The target is the co-chaperonin GroES from Campylobacterales, the lid of the GroEL protein-folding chamber. Its site combines a hydrophobic strand and neighbouring loops with a cluster of acidic side chains.

Target sequence: MKFTPLGERVLIQRLEEDTKTSSGIIIPDNVKEKPLMGKIEALGEKATKECPALKKDQVVMFEKYKGSEVKLDNEEYIVLEVEDILGIIEK

The starting minibinder, 66 residues long, meets this site with its third and fourth helices: SSEVVKKLRKYAEQGDIEKVIEVLDNFFKKNPEFANIPAIPYEILKKKKKKKLVRNMIKVIEYFYS

Computed backbone of the complex, before any changes:
């Protein structure tokens, strides 16, 4: 099943939190809400127009309690507005 | 870093998003080492002047600058 988000939305597959335990990234203790990371699987047409820097397969950081959960082919995804994306994590 | 965040919160509370953008422009000008981090809320804020994007930009600063 293929899903293409509408409007200014992207489809994100959430990365597991334990994947960053050995990465050396330090999140300060004074941060109230820890962001999540996920890989962009699809972008809405208006999402690409609003933010041309976003592309499929990029890893992005986004706010934990934003977006809507969707289950596709027994996999969990999140449909998220581009305004709730904090930044692109590039390796 | 906390001084920039205080200014951002102050101007956002006053609804002065143009001042918020000015503060962010100065921040990246004075800290060019952070210009290579794609800060999505900053890019969108220049097009849409929403308080939500200021809050997200503060989170970016706290994660990447602090």
């Amino acid at each position: 099943m293929k899903f293409t988000p509408l409007g200014e939305r992207v489809l994100i597959q959430r990365l597991e939190e334990d994947t960053k335990t050995s990465s050396g990234i330090i999140i300060p203790d004074n941060v109230k809400e820890k962001p999540l990371m996920g890989k962009i699987e699809a972008l809405g047409e208006k999402a690409t127009k609003e933010c041309p820097a976003l592309k499929k397969d990029q890893v992005v950081m986004f706010e934990k309690y934003k977006g809507s959960e969707v289950k596709l082919d027994n996999e969990e995804y999140i449909v998220l507005e581009v305004e709730d994306i904090l930044g692109i994590i590039e390796k | 870093s906390s001084e920039v965040v205080k200014k951002l919160r102050k101007y956002a509370e006053q609804g002065d998003i143009e001042k918020v953008i000015e503060v962010l422009d100065n921040f990246f000008k004075k800290n060019p080492e952070f210009a290579n981090i794609p800060a999505i809320p900053y890019e969108i804020l220049k097009k849409k002047k929403k308080k939500k994007l200021v809050r997200n930009m503060i989170k970016v600063i706290e994660y990447f600058y602090s």

All structures and changes in binding described here come from prediction rather than measurement. Each candidate makes one or more swaps in the incumbent, the best binder so far, and is compared with it.

Lys59→Arg leaves predicted binding unchanged. In helix 4, arginine keeps the salt bridge to target Glu63 and trades the one to Glu33 for a hydrogen bond to its backbone, apparently an even exchange.

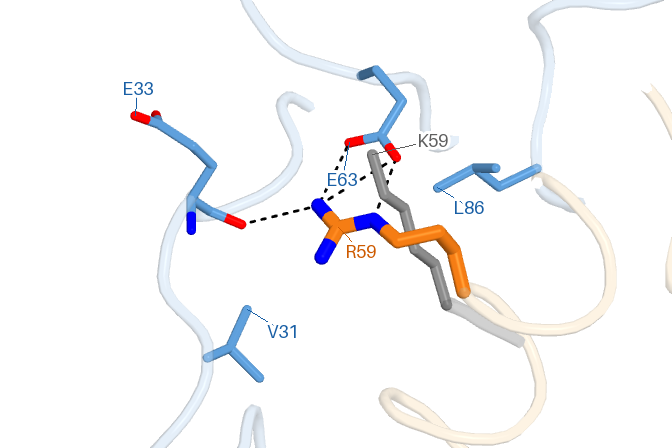
Lys59→Arg, with the old side chain gray, the new one orange, and target Val31, Glu33, Glu63 and Leu86 blue. These views use one predicted model apiece and draw its polar contacts as dashes; the text goes by what most predictions agree on, which may be fewer bonds.

Ile44→Thr brings neither a predicted gain nor a loss. The smaller, polar side chain in helix 3 leaves target Val82 and Glu83 and only grazes Glu50. The binder shifts, exchanging a backbone hydrogen bond with target Leu86 for one with Ile88, which may compensate.

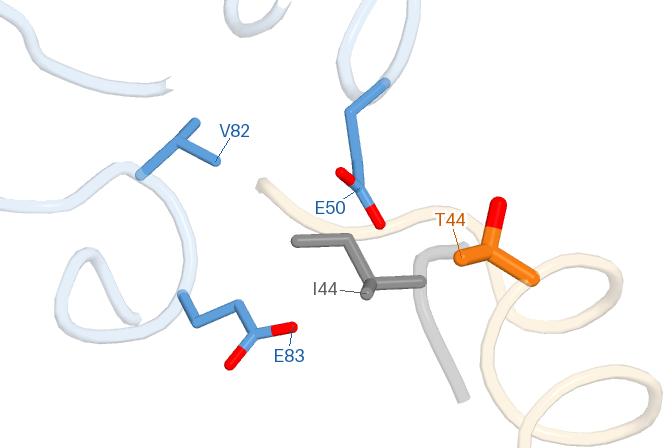
Ile44→Thr beside target Glu50, Val82 and Glu83.

With Lys52→Arg, predicted binding is about the same, so the starting design remains the incumbent. Either positive side chain reaches from helix 4 to form salt bridges with target Glu81, Glu83 and Asp84.

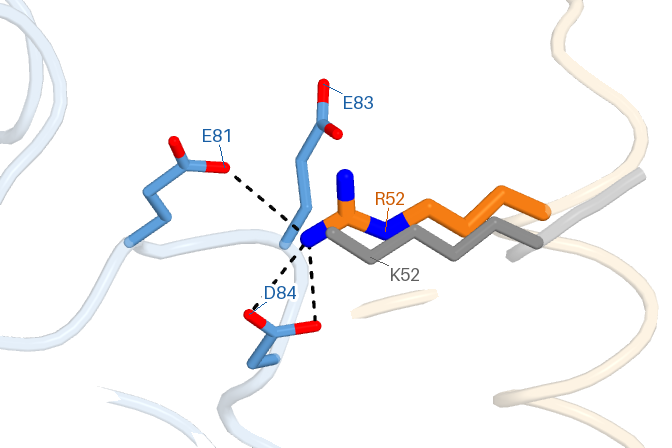
Lys52→Arg facing target Glu81, Glu83 and Asp84.

Pro38→Leu is predicted to stabilize the complex and is carried forward. Proline rested on target Ile88, whereas leucine only brushes Leu86, so the benefit probably comes from letting helix 3 settle differently. Binder Ile37 gains a backbone hydrogen bond with target Ile88, and binder Glu43 reaches target Cys51. Binder Ile40 picks up target Ala53 while giving up its packing and hydrogen bond with Leu86.

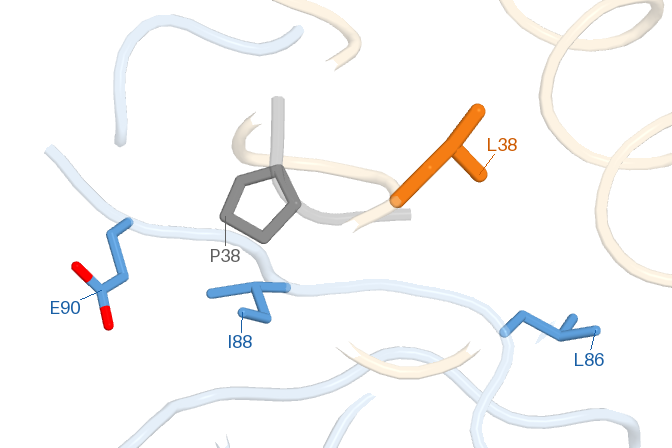
Pro38→Leu near target Leu86, Ile88 and Glu90.

Asn56→Phe causes a large predicted loss. From helix 4, asparagine hydrogen-bonds to the backbone of target Glu83 and lies against Leu86; with phenylalanine, the binder cannot be placed reliably. The ring cannot make that bond and may also be too bulky.

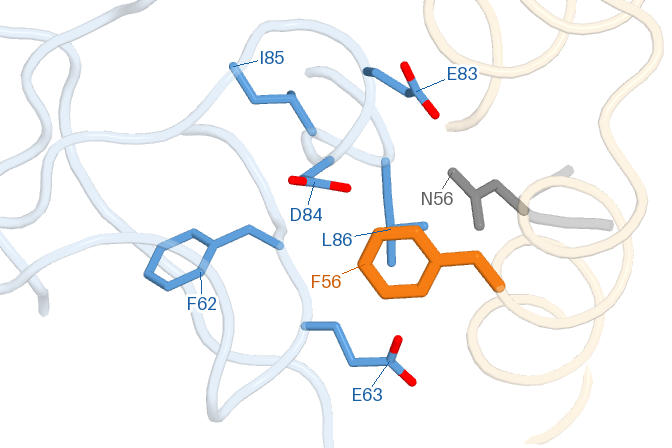
Asn56→Phe among target Phe62, Glu63, Glu83 and Leu86.

Lys52→Glu + Phe64→Val makes a poorer predicted binder. Both helix 4 positions disengage: 52 loses its salt bridges to target Glu83 and Asp84, and 64 its packing on target Ile25 and Met61. Binder Asn56 also loses its hydrogen bond. Charge reversal and lost hydrophobic bulk could each contribute.

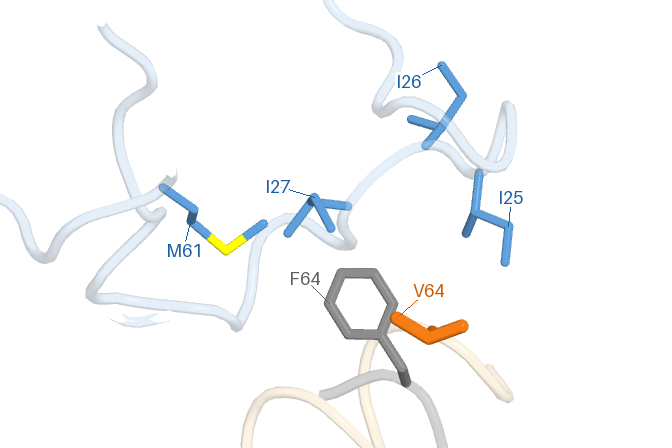
Phe64→Val beside target Ile25, Ile26, Ile27 and Met61.

Ile37→Tyr + Tyr63→Val reduces predicted binding. In helix 3, Tyr37 keeps the backbone bond to target Ile88 but loses contact with Ile25. In helix 4, the ring that lay on target Val31 and Pro35 gives way to a valine that merely skims the nearby loop. Lost aromatic packing is a plausible cause, though neither swap is tested alone.

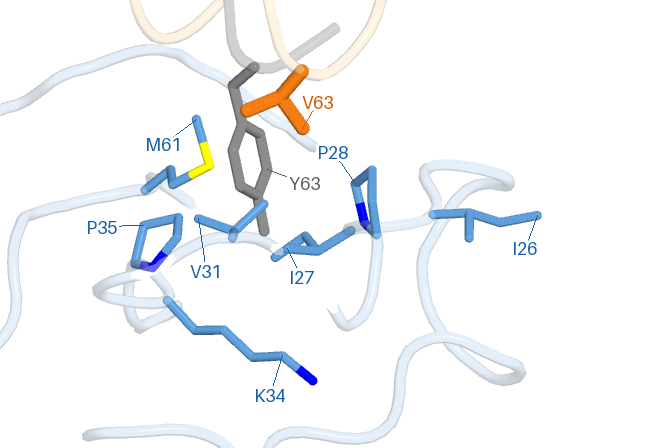
Tyr63→Val near target Ile27, Pro28, Val31 and Pro35.

Asn56→Ser is predicted to destabilize the complex severely, and no dependable binding arrangement emerges. Serine is polar but probably too short to replace asparagine against the target's Glu83 backbone and Leu86. Excess bulk therefore cannot alone explain this position's sensitivity.

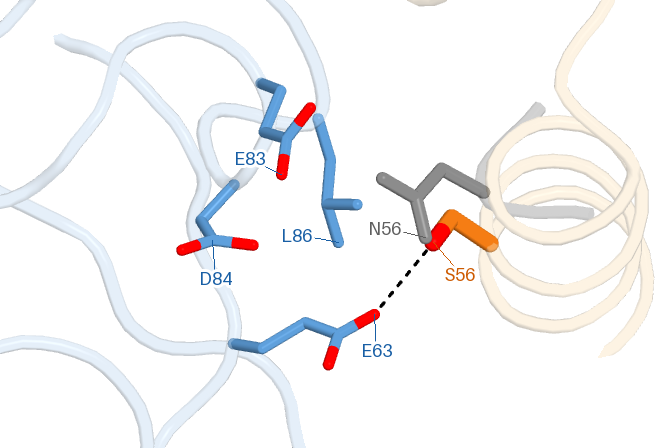
Asn56→Ser with target Glu63, Glu83, Asp84 and Leu86.

Ile37→Val is neutral for predicted binding. Contact with target Ile25 disappears while the backbone hydrogen bond to Ile88 stays, suggesting that the main chain matters most here.

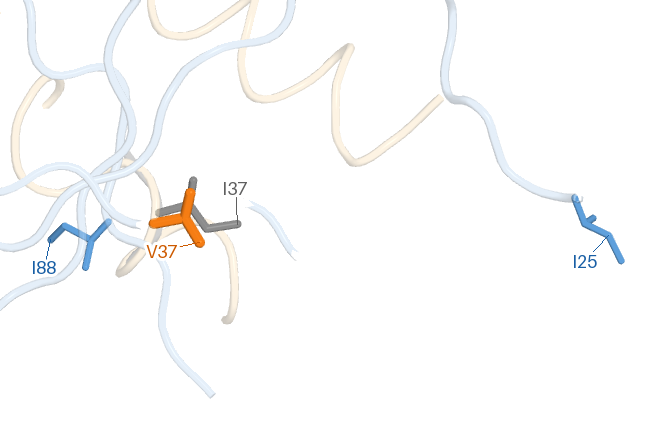
Ile37→Val beside target Ile25 and Ile88.

Ile40→Leu gives a predicted loss. Isoleucine, in helix 3, nestles among target Cys51, Ala53, Leu54, Ile85 and Ile88. Leucine misses Ala53 and Ile88, and binder Glu43 loses its hold on target Cys51 and Ala53. Since the two side chains are equal in size, the pocket seems to select for branching pattern.

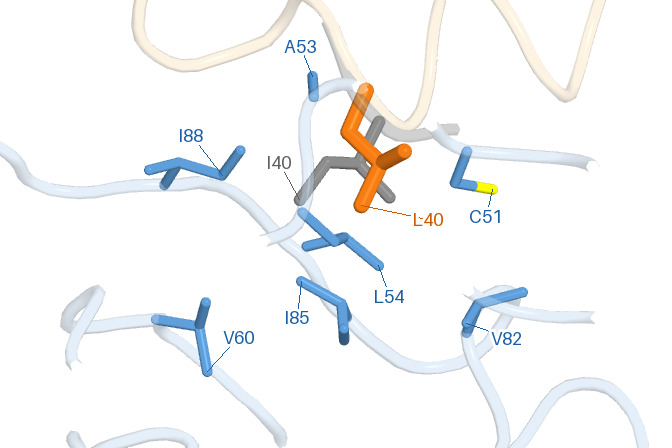
Ile40→Leu among target Cys51, Ala53, Leu54, Ile85 and Ile88.

Ile44→Leu improves predicted binding and joins Leu38 in the incumbent. Leucine touches the same target residues, Cys51, Val82 and Glu83, while binder Lys48 adds packing on target Glu83. A subtly better fit is possible, but the contacts explain little.

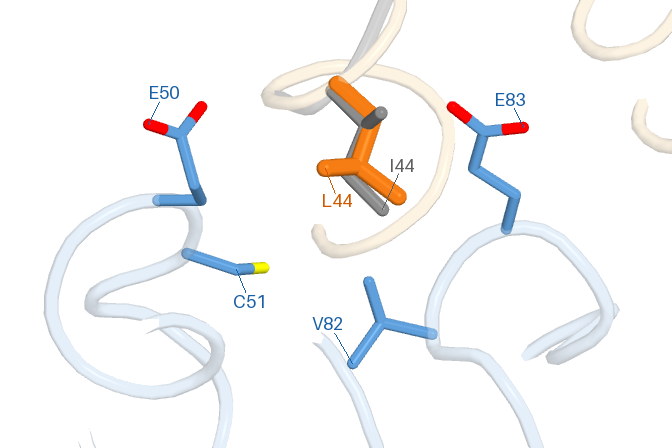
Ile44→Leu against target Glu50, Cys51, Val82 and Glu83.

After Lys52→Asp, predicted binding is unchanged. Packing on target Glu83 and the salt bridge to Asp84 vanish, but so does a close approach to the like-charged target Lys66, and these effects may cancel. This hints that Phe64→Val was the costlier part of the earlier pair, although aspartate is not glutamate.

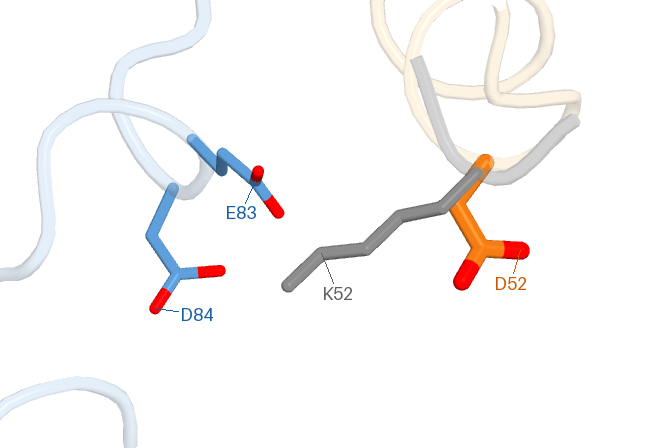
Lys52→Asp near target Glu83 and Asp84.

Glu43→Met + Asn56→Ala yields a far poorer predicted binder, with no trustworthy placement. In the incumbent, Glu43 lies against target Cys51 and Ala53 and hydrogen-bonds to the latter's backbone. Either swap could matter, but alanine cannot make Asn56's bond to target Glu83, and the result echoes the other replacements of that asparagine.

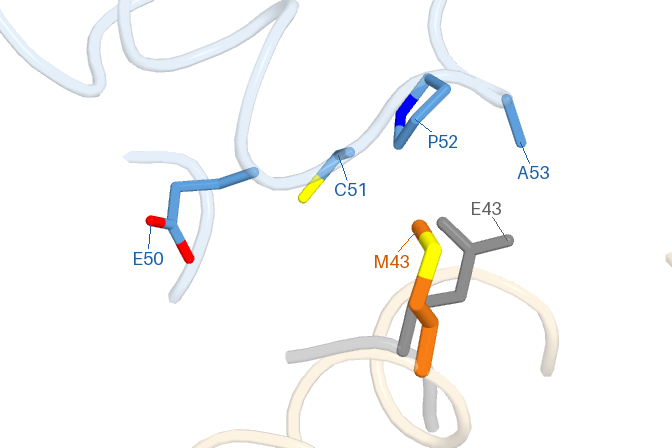
Glu43→Met beside target Glu50, Cys51, Pro52 and Ala53.

Leu53→Phe makes no appreciable difference to predicted binding. Both side chains lean from helix 4 onto target Glu83, whose short aliphatic stretch probably offers a ring nothing extra.

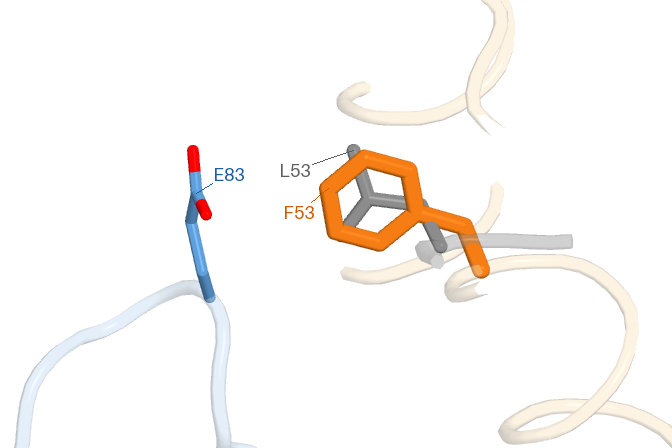
Leu53→Phe next to target Glu83.

Ile40→Met + Pro41→Tyr sharply reduces predicted binding and leaves the binder's position uncertain. These helix 3 neighbours previously filled the hydrophobic pocket and covered target Leu86, respectively. Flexible methionine may fit poorly, or tyrosine may crowd the strand; their effects cannot be separated.

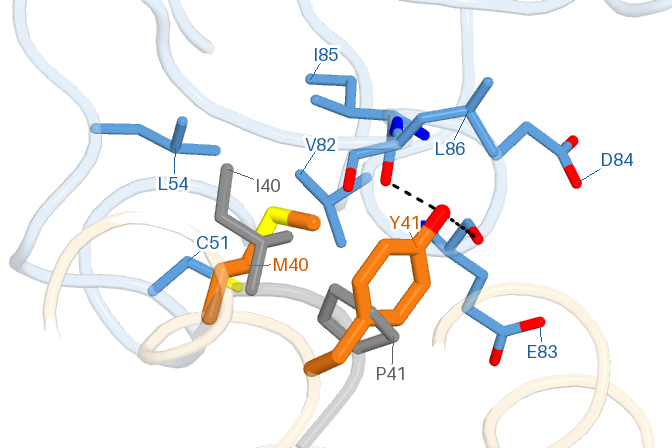
Ile40→Met + Pro41→Tyr with target Cys51, Leu54, Ile85 and Leu86.

With Lys47→Arg + Phe64→Tyr, predicted binding holds level. In helix 3, arginine adds a salt bridge to target Glu50 but drops lysine's hydrogen bond to the target's Lys49 backbone. Tyrosine leaves target Met61 and scarcely reaches Ile89. The changes may offset each other.

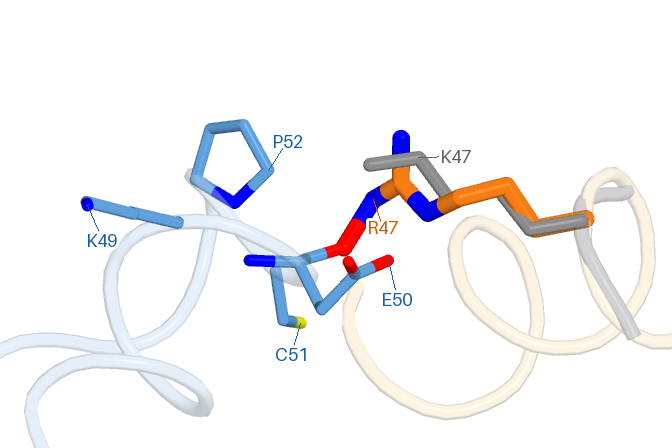
Lys47→Arg near target Lys49, Glu50, Cys51 and Pro52.

Lys50→Ala is predicted to destabilize the complex. From the loop between helices 3 and 4, lysine lies along target Glu83 and pairs with its charge. Alanine makes no lasting contact, so both length and charge probably help here.

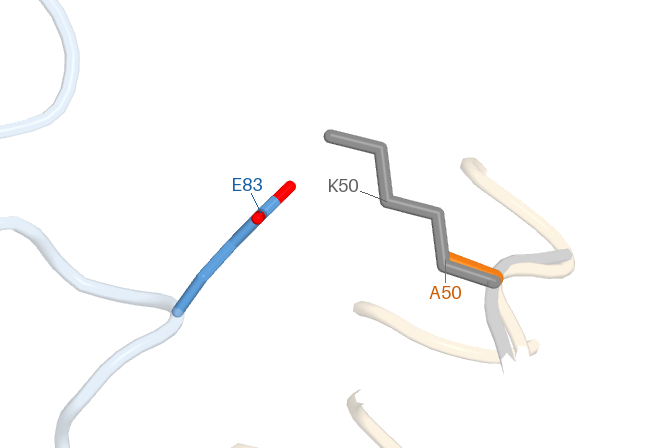
Lys50→Ala beside target Glu83.

Glu43→Gln leaves predicted binding where it was. Glutamine preserves the packing on target Cys51 and Ala53 and the hydrogen bond to the Ala53 backbone, so the negative charge appears dispensable.

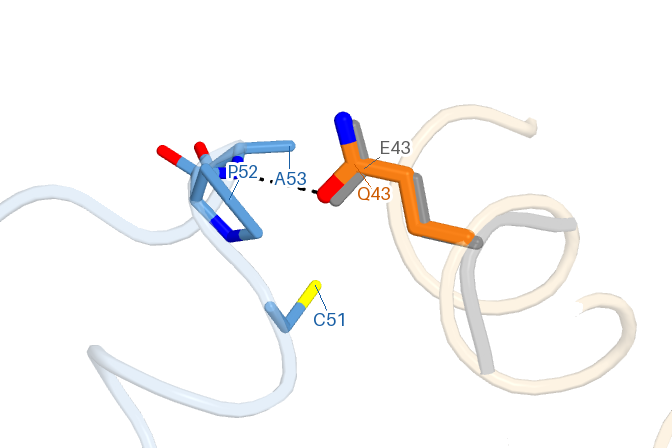
Glu43→Gln against target Cys51, Pro52 and Ala53.

Ala39→Val + Lys48→Arg produces a predicted gain, and both helix 3 swaps enter the incumbent. Valine sits against target Ala53, which alanine hardly reached. Arginine retains lysine's salt bridges to target Glu8 and Glu83 and adds one to Glu50, which binder Lys47 now also pairs with. Added packing, broader charge pairing or both may be responsible.

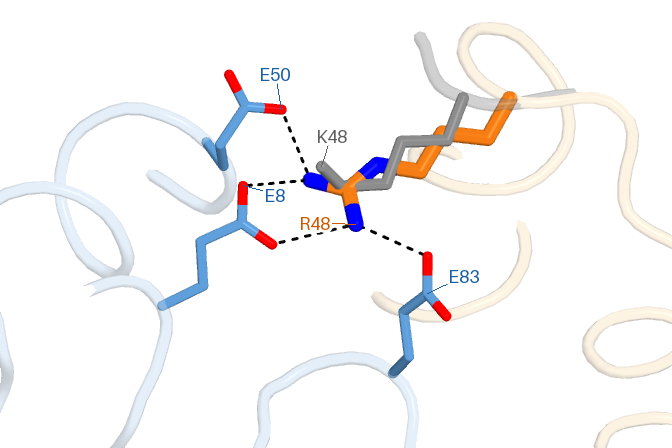
Lys48→Arg among target Glu8, Glu50 and Glu83.

The best design overall carries Pro38→Leu + Ala39→Val + Ile44→Leu + Lys48→Arg and is a far better predicted binder than the start, with a confidently modelled interface.

Its sequence: SSEVVKKLRKYAEQGDIEKVIEVLDNFFKKNPEFANILVIPYELLKKRKKKKLVRNMIKVIEYFYS

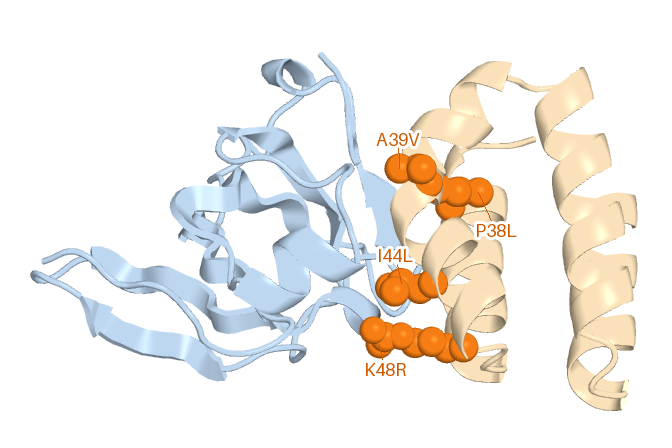
The final complex, with the target pale blue, the binder pale orange and the side chains that differ from the start as orange spheres.

Against this target, the predictions favor closely fitted hydrophobic packing from helix 3: isoleucine at binder position 40 in the pocket around target Leu54 and Ile85, leucine at 44 by target Val82, and leucine rather than proline at 38. They also favor bonds to the target's backbone, from the main chain at 37 and especially from asparagine at 56. The acidic cluster around target Glu83 suits long, positive side chains, namely lysine at binder position 50 and arginine at 48, the latter tested only alongside valine at 39. Aromatic rings at 63 and 64, covering target Pro35 and Met61, seem worth keeping, though that evidence comes from paired swaps.

Binder positions 37, 43, 52, 53 and 59 each accept at least one alternative with little predicted effect. The changes to avoid are replacing Asn56, reshaping Ile40 alone or together with Pro41, trimming Lys50 to alanine and, less certainly, shrinking the rings at 63 and 64.